Scientist: The target is the bacterial acetolactate synthase small subunit, with this sequence: MNQTLSLLVENKSGVLARIAGLFSARGYNIESLSVAKTDDPTLSHITMVVDLEPRIVEHLLKLLDKMIDVISVANLSGGKMVERELVLLKVRVDPAQRMEILKEAELFRARVIDVGSDSYIFEATGDTEKIEAFIDLFRKYTIEEVARTGAVAMSRGLTSPHRVTATGRSK

The starting nanobody, numbered sequentially rather than by an antibody scheme, is: QLQLVESGGGLVQAGGSLRLSCTASGSPFHEGWFRQGPGKEREFVAYISSSGGYTYYADSVKGRFTISRDNAKNTLYLQMNSLKSEDTAVYYCAAIFRSSSGYWVWGKGTRVTVSS

Backbone model:
């Protein structure tokens, strides 16, 4: 059962490594990880997806919350959230297949962002179910490379698990 | 042999509704509806992923048509509401099965006629 976690952290060297180390020390796998600065360049947002029991996740959140550079943590699973991911998909394409692959790409509103003599690179965005369906349909072609951002997620509406932390250390 | 059998077509007044069904002889994993109007090429109508978690619609039917699937029954549905004369066509279900090596398998079609 996948759980989606949202973390607000200091944008400092070593913070990501310590978070990953906490999971590694316990033998827990991180299914996906997305990290980037927020509108405040001293803070980074992390979306993390793990396949763990909710009780284990509750314990991990408490451990994460105690880390010096972790401002705020939340489990977005079980609540209302939005999630999105970008994928780049490189496929080998015979000339005879070009019209079929382009029509199938339209099912996902995927964009052709590179055209080689024997290849296309497609870009698609959407939730995890869309991205998985896109890759799954295109398995019938020779997939040369897949690059995924992993999910980025936040709670819906004006609710924000991290709003209080905006007045944190740097403010 | 892989088979897809459509049903539910018929004559309906503009503004009315129809529900199409498509029963598969196996367990398809990518499914869609297509249609061919008089004198026109076959065109895409709707797609649904194997889990049912992702759907996509042609602009001409978005908001009026709903694709769904019942994987326990190997049955695909198309609920068509607010029908227009432009929706008059033979409707085909199509699917990819594991055994079809990625090729779309097509049903024989069911006729929908929308009268004004």
């Amino acid at each position: 059962m996948n759980q989606t976690l949202s973390l607000l952290v200091e944008n400092k060297s070593g913070v990501l490594a310590r978070i990953a180390g906490l999971f590694s020390a316990r033998g827990y796998n991180i299914e996906s990880l997305s990290v980037a600065k927020t509108d405040d360049p001293t803070l980074s947002h992390i979306t993390m997806v793990v396949d763990l029991e909710p009780r284990i996740v509750e314990h991990l959140l408490k451990l994460l919350d105690k880390m010096i550079d972790v401002i705020s943590v939340a489990n977005l699973s079980g609540g209302k959230m939005v999630e999105r991911e970008l994928v780049l998909l490189k496929v080998r394409v015979d000339p005879a297949q070009r019209m079929e692959i382009l029509k199938e790409a339209e099912l996902f509103r995927a964009r052709v962002i590179d055209v080689g003599s024997d290849s296309y690179i497609f870009e698609a965005t959407g939730d995890t179910e869309k991205i998985e369906a896109f890759i799954d349909l295109f398995r019938k072609y020779t997939i040369e490379e897949v690059a995924r951002t992993g999910a980025v997620a936040m709670s819906r509406g004006l609710t924000s698990p991290h709003r209080v932390t905006a007045t944190g250390r740097s403010k | 042999q892989l088979q897809l059998v459509e049903s539910g077509g018929g004559l309906v007044q503009a503004g009315g509704s129809l529900r199409l069904s498509c029963t598969a002889s196996g367990s398809p994993f990518h499914e869609g509806w297509f249609r061919q109007g008089p004198g026109k090429e076959r065109e895409f109508v709707a797609y649904i992923s194997s889990s049912g978690g992702y759907t996509y619609y042609a602009d001409s039917v978005k908001g009026r048509f709903t694709i769904s699937r019942d994987n326990a029954k190997n049955t695909l549905y198309l609920q068509m509401n607010s029908l227009k004369s432009e929706d008059t066509a033979v409707y085909y279900c199509a699917a990819i099965f594991r055994s079809s090596s990625g090729y779309w398998v097509w049903g024989k079609g069911t006729r929908v006629t929308v009268s004004s």

Colleague: All structures and outcomes here come from computational prediction, and none is a measurement.

Scientist: What does S51→T in the binder's CDR2 do?

Colleague: Predicted binding is essentially unchanged. Serine only grazes target E129, and threonine, another small hydroxyl side chain, does the same. Binder H30 loses its packing against target D136 at no evident cost. The starting design remains the current lead.

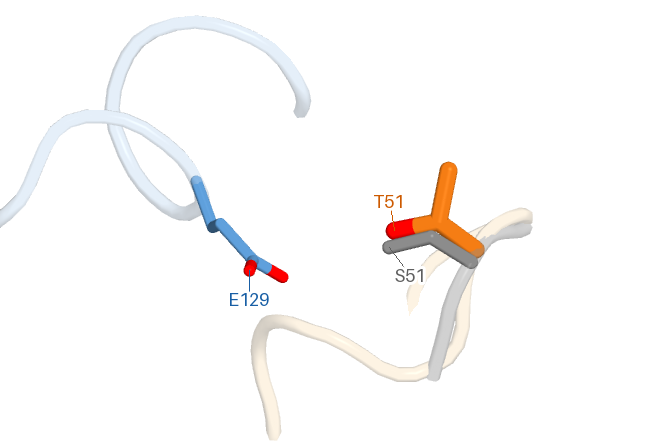
S51→T is shown with the old side chain in gray, the new one in orange and target E129 in blue. The close-ups each come from a single predicted structure, whose polar contacts are dashed; the text counts only contacts that most of the models share.

Scientist: How about F29→A, in CDR1?

Colleague: It ranks better and becomes the current lead. Neither residue makes much contact with target D136, but binder H30 now rests against target A133, and binder I96 against target L137. Removing a bulky ring may let these other residues settle onto the target helix.

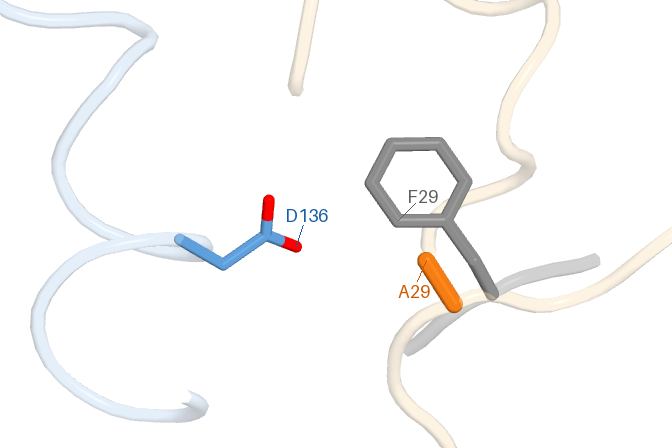
F29→A is shown beside target D136.

Scientist: With A29 carried forward, what comes of Y56→D?

Colleague: Predicted binding is much weaker. The tyrosine lies against target L107 and R109. Aspartate keeps the R109 contact and adds a salt bridge, but loses L107. R109 also gains a salt bridge to binder D59 and a hydrogen bond to the backbone of binder Y57. Apparently these polar gains cannot replace a ring covering the leucine, so Y56 stays.

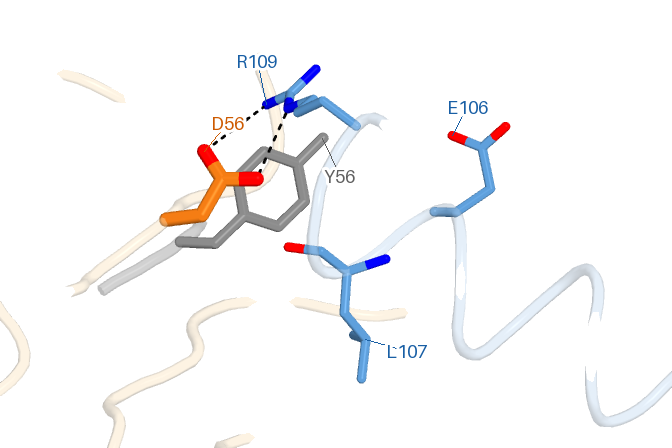
Y56→D is shown with target E106, L107 and R109.

Scientist: And G52→Y, in CDR2?

Colleague: The calculation strongly disfavors it. Glycine just brushes target E129, and with tyrosine the nanobody cannot be placed reliably. There may be no room for a ring, or the loop may need glycine's backbone flexibility.

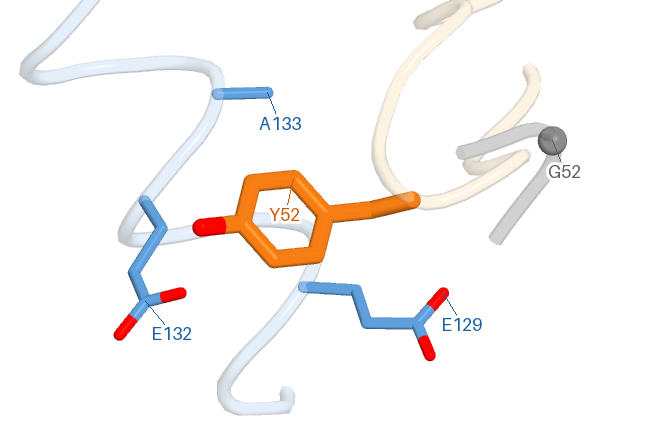
G52→Y is laid onto the earlier design's pose near target E129, E132 and A133.

Scientist: What happens with Y47→T, at the edge of CDR2?

Colleague: That is expected to hurt a great deal. Y47 sits against target L107 and F108, a hydrophobic patch on a helix. The variant has no dependable pose to inspect, but threonine is probably too short to cover that patch.

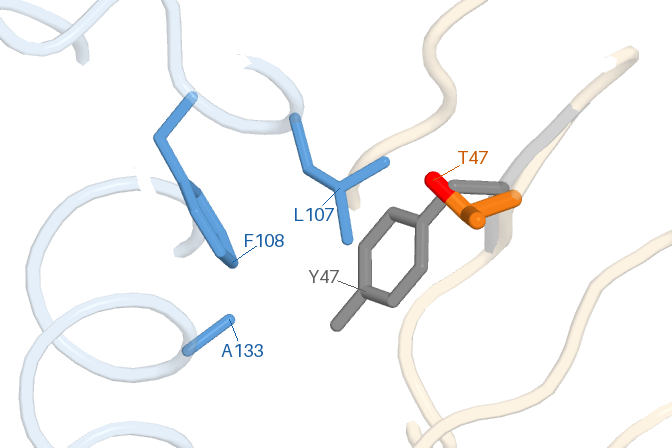
Y47→T is overlaid on the earlier pose with target L107, F108 and A133.

Scientist: How does H30→R fare in CDR1?

Colleague: It ranks far worse than the current lead. Histidine nestles among target A133, D136 and L137 and hydrogen-bonds to D136. Arginine could in principle pair with that aspartate, yet the binder's placement becomes uncertain. A compact fit may matter more here than opposite charge.

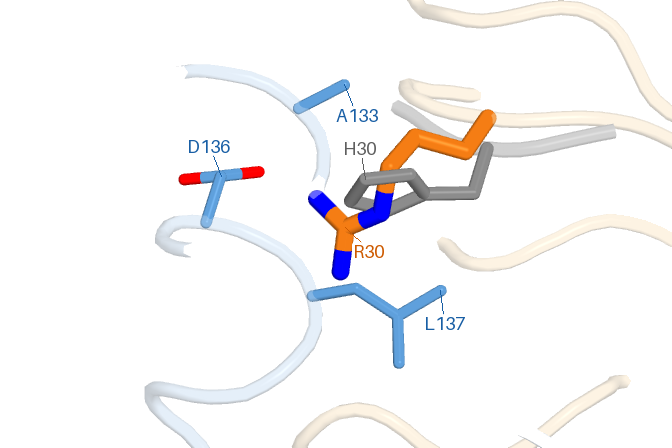
H30→R is set on the earlier pose beside target A133, D136 and L137.

Scientist: What about Y54→S, in CDR2?

Colleague: Predicted binding is far weaker. Y54 hydrogen-bonds to the backbone of target L107 and leans on target F108 and K130. Serine leaves the complex poorly defined. It retains a hydroxyl, but presumably lacks both the reach for that bond and the surface for packing.

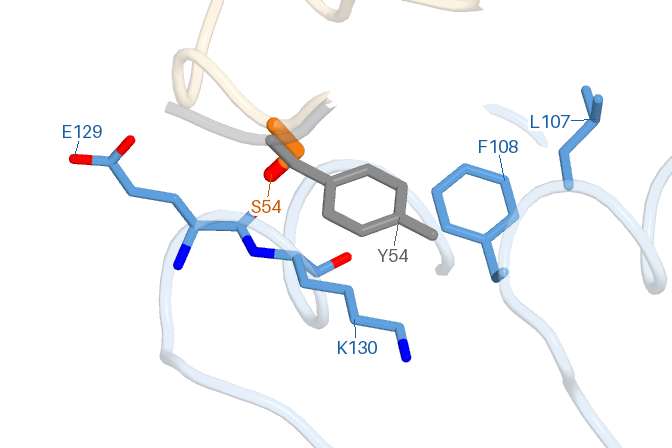
Y54→S is placed on the earlier pose with target L107, F108, E129 and K130.

Scientist: In CDR3, what is the effect of W104→H?

Colleague: It is heavily disfavored by the calculation. The binder's tryptophan hydrogen-bonds to target E104, and no convincing arrangement emerges with histidine. Both rings can donate a hydrogen bond, so the indole's size or the position of its NH may be what counts.

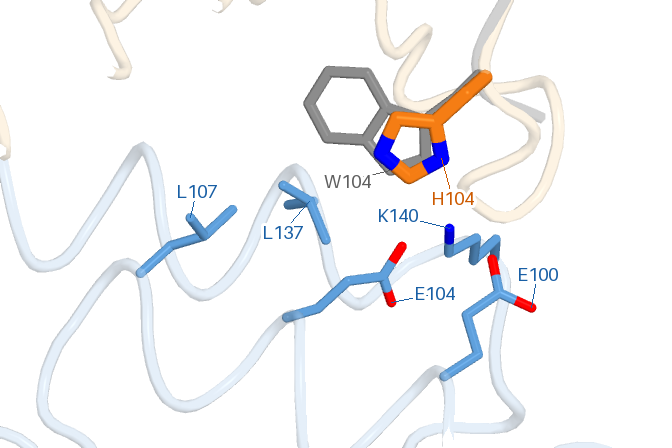
W104→H is overlaid on the earlier pose among target E100, E104, L107, L137 and K140.

Scientist: And G102→D, in the same loop?

Colleague: This round is a draw, so G102 stays. Its backbone hydrogen bond to target K140 gives way to a glancing contact from aspartate, with no salt bridge despite the opposite charges. Binder W104 gains packing against target L137, which may offset the loss.

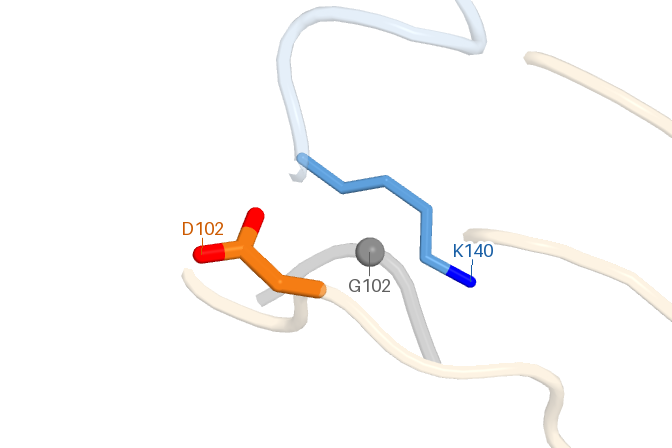
G102→D is shown next to target K140.

Scientist: What does Y47→I give?

Colleague: It gives much weaker predicted binding, with no trustworthy pose. Isoleucine is hydrophobic, like target L107 and F108, but that alone seems insufficient. Its short, branched shape probably cannot reproduce the flat face that tyrosine offers them.

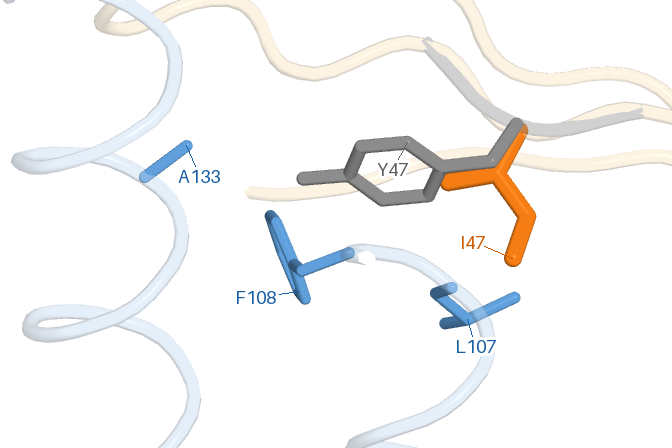
Y47→I is laid onto the earlier pose by target L107, F108 and A133.

Scientist: How does Y47→M compare with the current lead?

Colleague: It ranks far worse, and the binding geometry is unresolved. Methionine is longer and more flexible than isoleucine, so extra reach toward target L107 and F108 does not appear to be enough. The rigidity of a ring may matter.

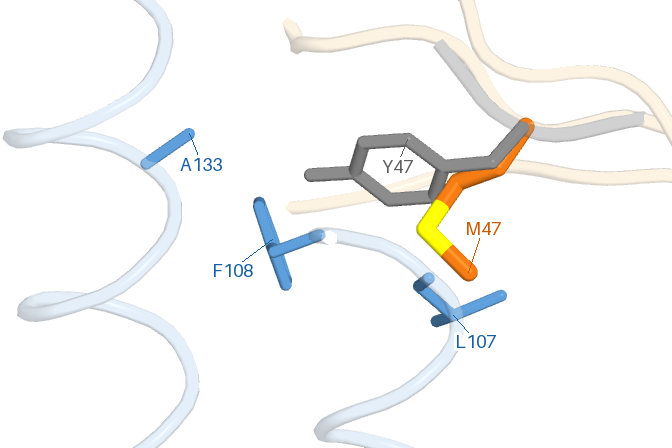
Y47→M is set on the earlier pose with target L107, F108 and A133.

Scientist: And the swap Y47→H?

Colleague: The calculation disfavors it sharply, again without a reliable placement. Histidine has a ring, but a smaller and more polar one, likely a poor match for target L107 and F108. Together, these swaps suggest that the patch prefers a large aromatic partner.

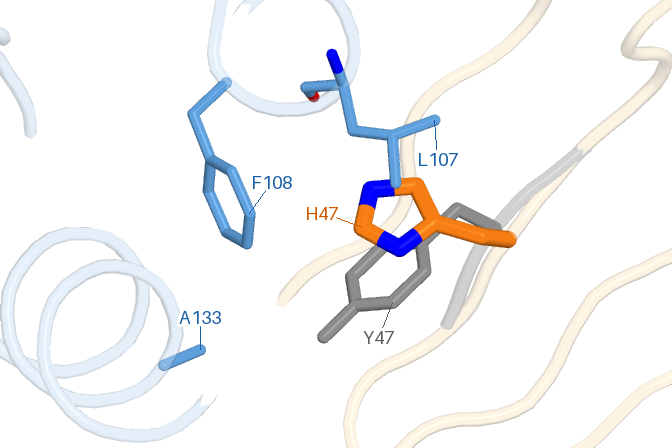
Y47→H is placed on the earlier pose near target L107, F108 and A133.

Scientist: What follows from Y54→G?

Colleague: It is expected to hurt badly. Glycine removes the whole side chain that meets target F108, K130 and the L107 backbone, and the prediction settles on no clear pose. Added loop flexibility could contribute, though the serine result points to the missing tyrosine itself.

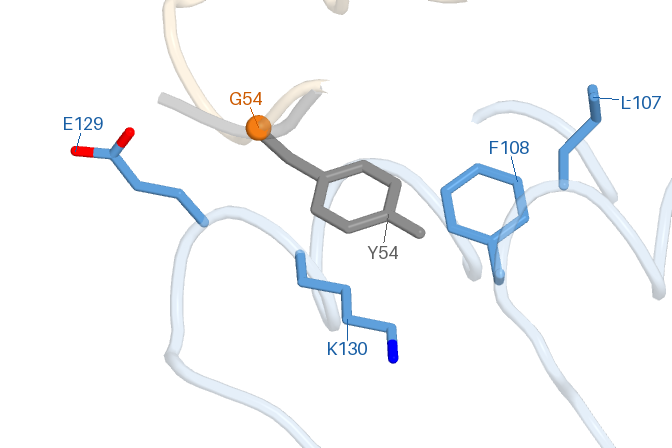
Y54→G is overlaid on the earlier pose with target L107, F108, E129 and K130.

Scientist: How about Y54→E?

Colleague: Predicted binding is again much weaker, and the pose is in doubt. Glutamate might attract target K130, but it offers F108 no aromatic surface and would bring a negative charge near target E129. The lost ring and its hydroxyl remain the simplest explanation across these swaps.

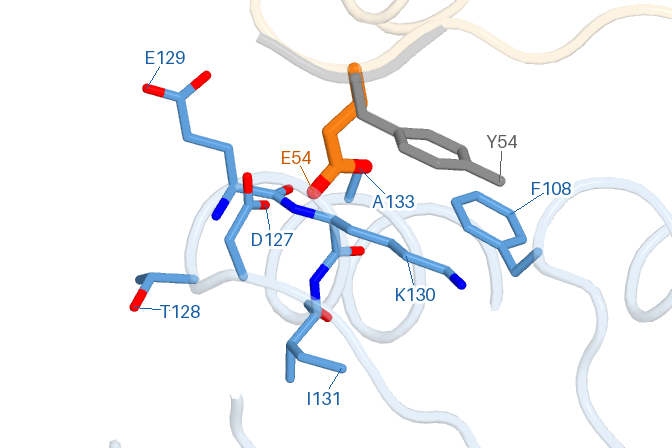
Y54→E is laid onto the earlier pose amid target residues including F108, D127, E129 and K130.

Scientist: Back in CDR1, what does H30→I do?

Colleague: That variant ranks far worse and cannot be positioned with confidence. Isoleucine might suit target A133 and L137, but its side chain cannot hydrogen-bond to D136. Taken with arginine, this suggests the site needs histidine's combination of compact shape and polarity.

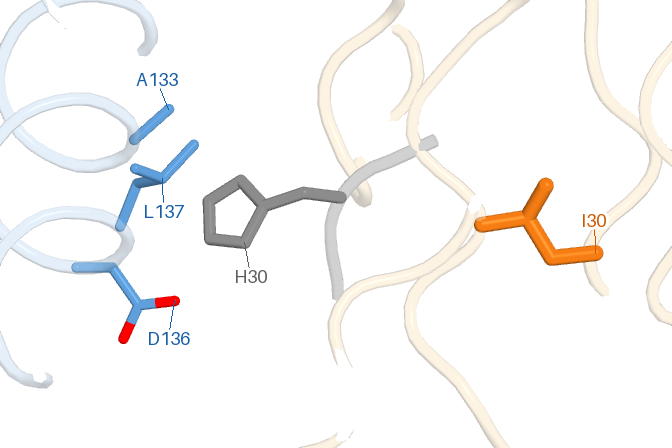
H30→I is set on the earlier pose against target A133, D136 and L137.

Scientist: What is the outcome for W104→N?

Colleague: Expect it to hurt substantially. Asparagine can donate a hydrogen bond, but it is much shorter than tryptophan and may not reach target E104. The modelled complex is too uncertain to confirm that.

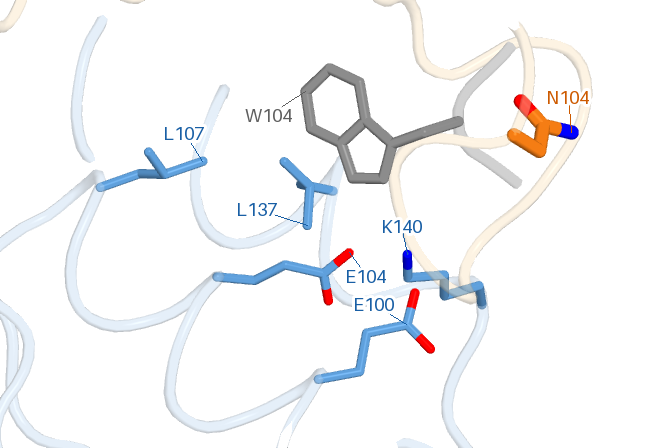
W104→N is placed on the earlier pose with target E100, E104, L107, L137 and K140.

Scientist: And Y103→G, next door in CDR3?

Colleague: Predicted binding is stronger, making this the current lead. Neither tyrosine nor glycine keeps a consistent contact with the target, so contacts at this position do not explain the gain. Glycine may let the loop seat its neighboring residues more comfortably.

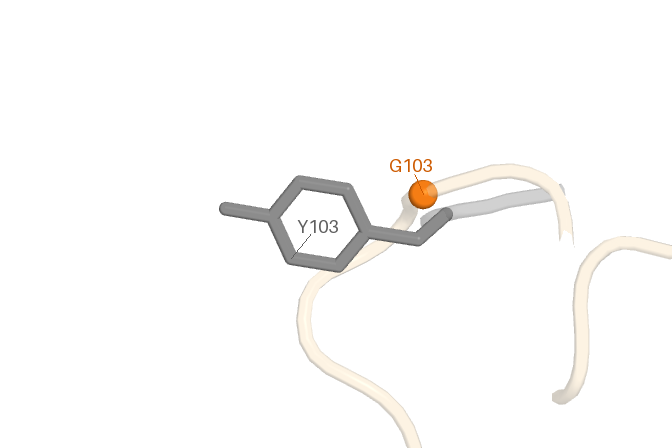
Y103→G is shown with no target residue close enough to draw.

Scientist: With G103 carried forward, how does W104→Q fare?

Colleague: It is strongly disfavored by the calculation, so W104 stays. In the current lead, the tryptophan both hydrogen-bonds to target E104 and rests on target L107. Glutamine yields no credible pose, perhaps because its amide supplies a donor without the broad hydrophobic face.

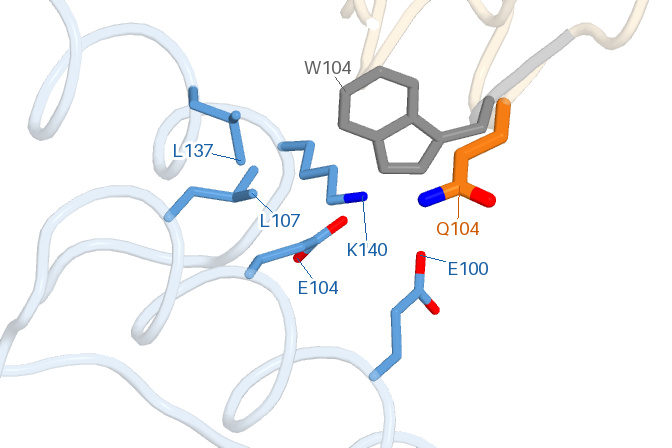
W104→Q is overlaid on the earlier pose beside target E100, E104, L107, L137 and K140.

Scientist: Which design ranks best overall?

Colleague: The one carrying F29→A + Y103→G ranks far better than the start, and its interface is predicted with confidence. Its sequence is: QLQLVESGGGLVQAGGSLRLSCTASGSPAHEGWFRQGPGKEREFVAYISSSGGYTYYADSVKGRFTISRDNAKNTLYLQMNSLKSEDTAVYYCAAIFRSSSGGWVWGKGTRVTVSS

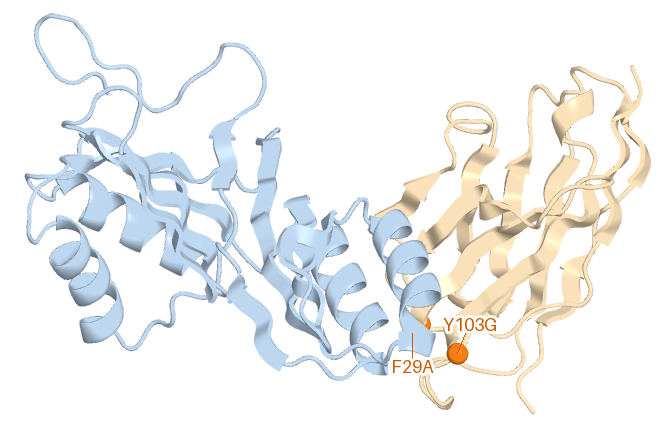
The whole final complex is shown with the target in pale blue, the binder in pale orange and the side chains that differ from the start as orange spheres.

Scientist: So what does this target want from a binder?

Colleague: The predictions favor aromatic cover for target L107 and F108. Binder Y47 contacts both, Y56 spans L107 and R109, and Y54 lies against F108 and K130 while bonding to the L107 backbone. Binder W104 also covers L107 and hydrogen-bonds to target E104. On the helix bearing target A133, D136 and L137, they favor histidine at binder position 30, which in the best design bonds to both D136 and the L137 backbone.

Other modelled contacts join binder F44 to target L107 and binder I96 to target L137. Binder R98 forms a salt bridge with target D136, and the binder's G53 backbone bonds to target E129. No swap tests how much these contribute.

Beside the main contacts, the predictions favor small residues: alanine at 29 and glycine at 52 and 103, each ranking above the bulky aromatic alternative. Threonine at 51 and aspartate at 102 make little difference. The calculation argues against shrinking the contacting aromatics, trading Y47 for an aliphatic side chain, or giving up a well-fitted ring for a charge merely because the opposite charge lies nearby.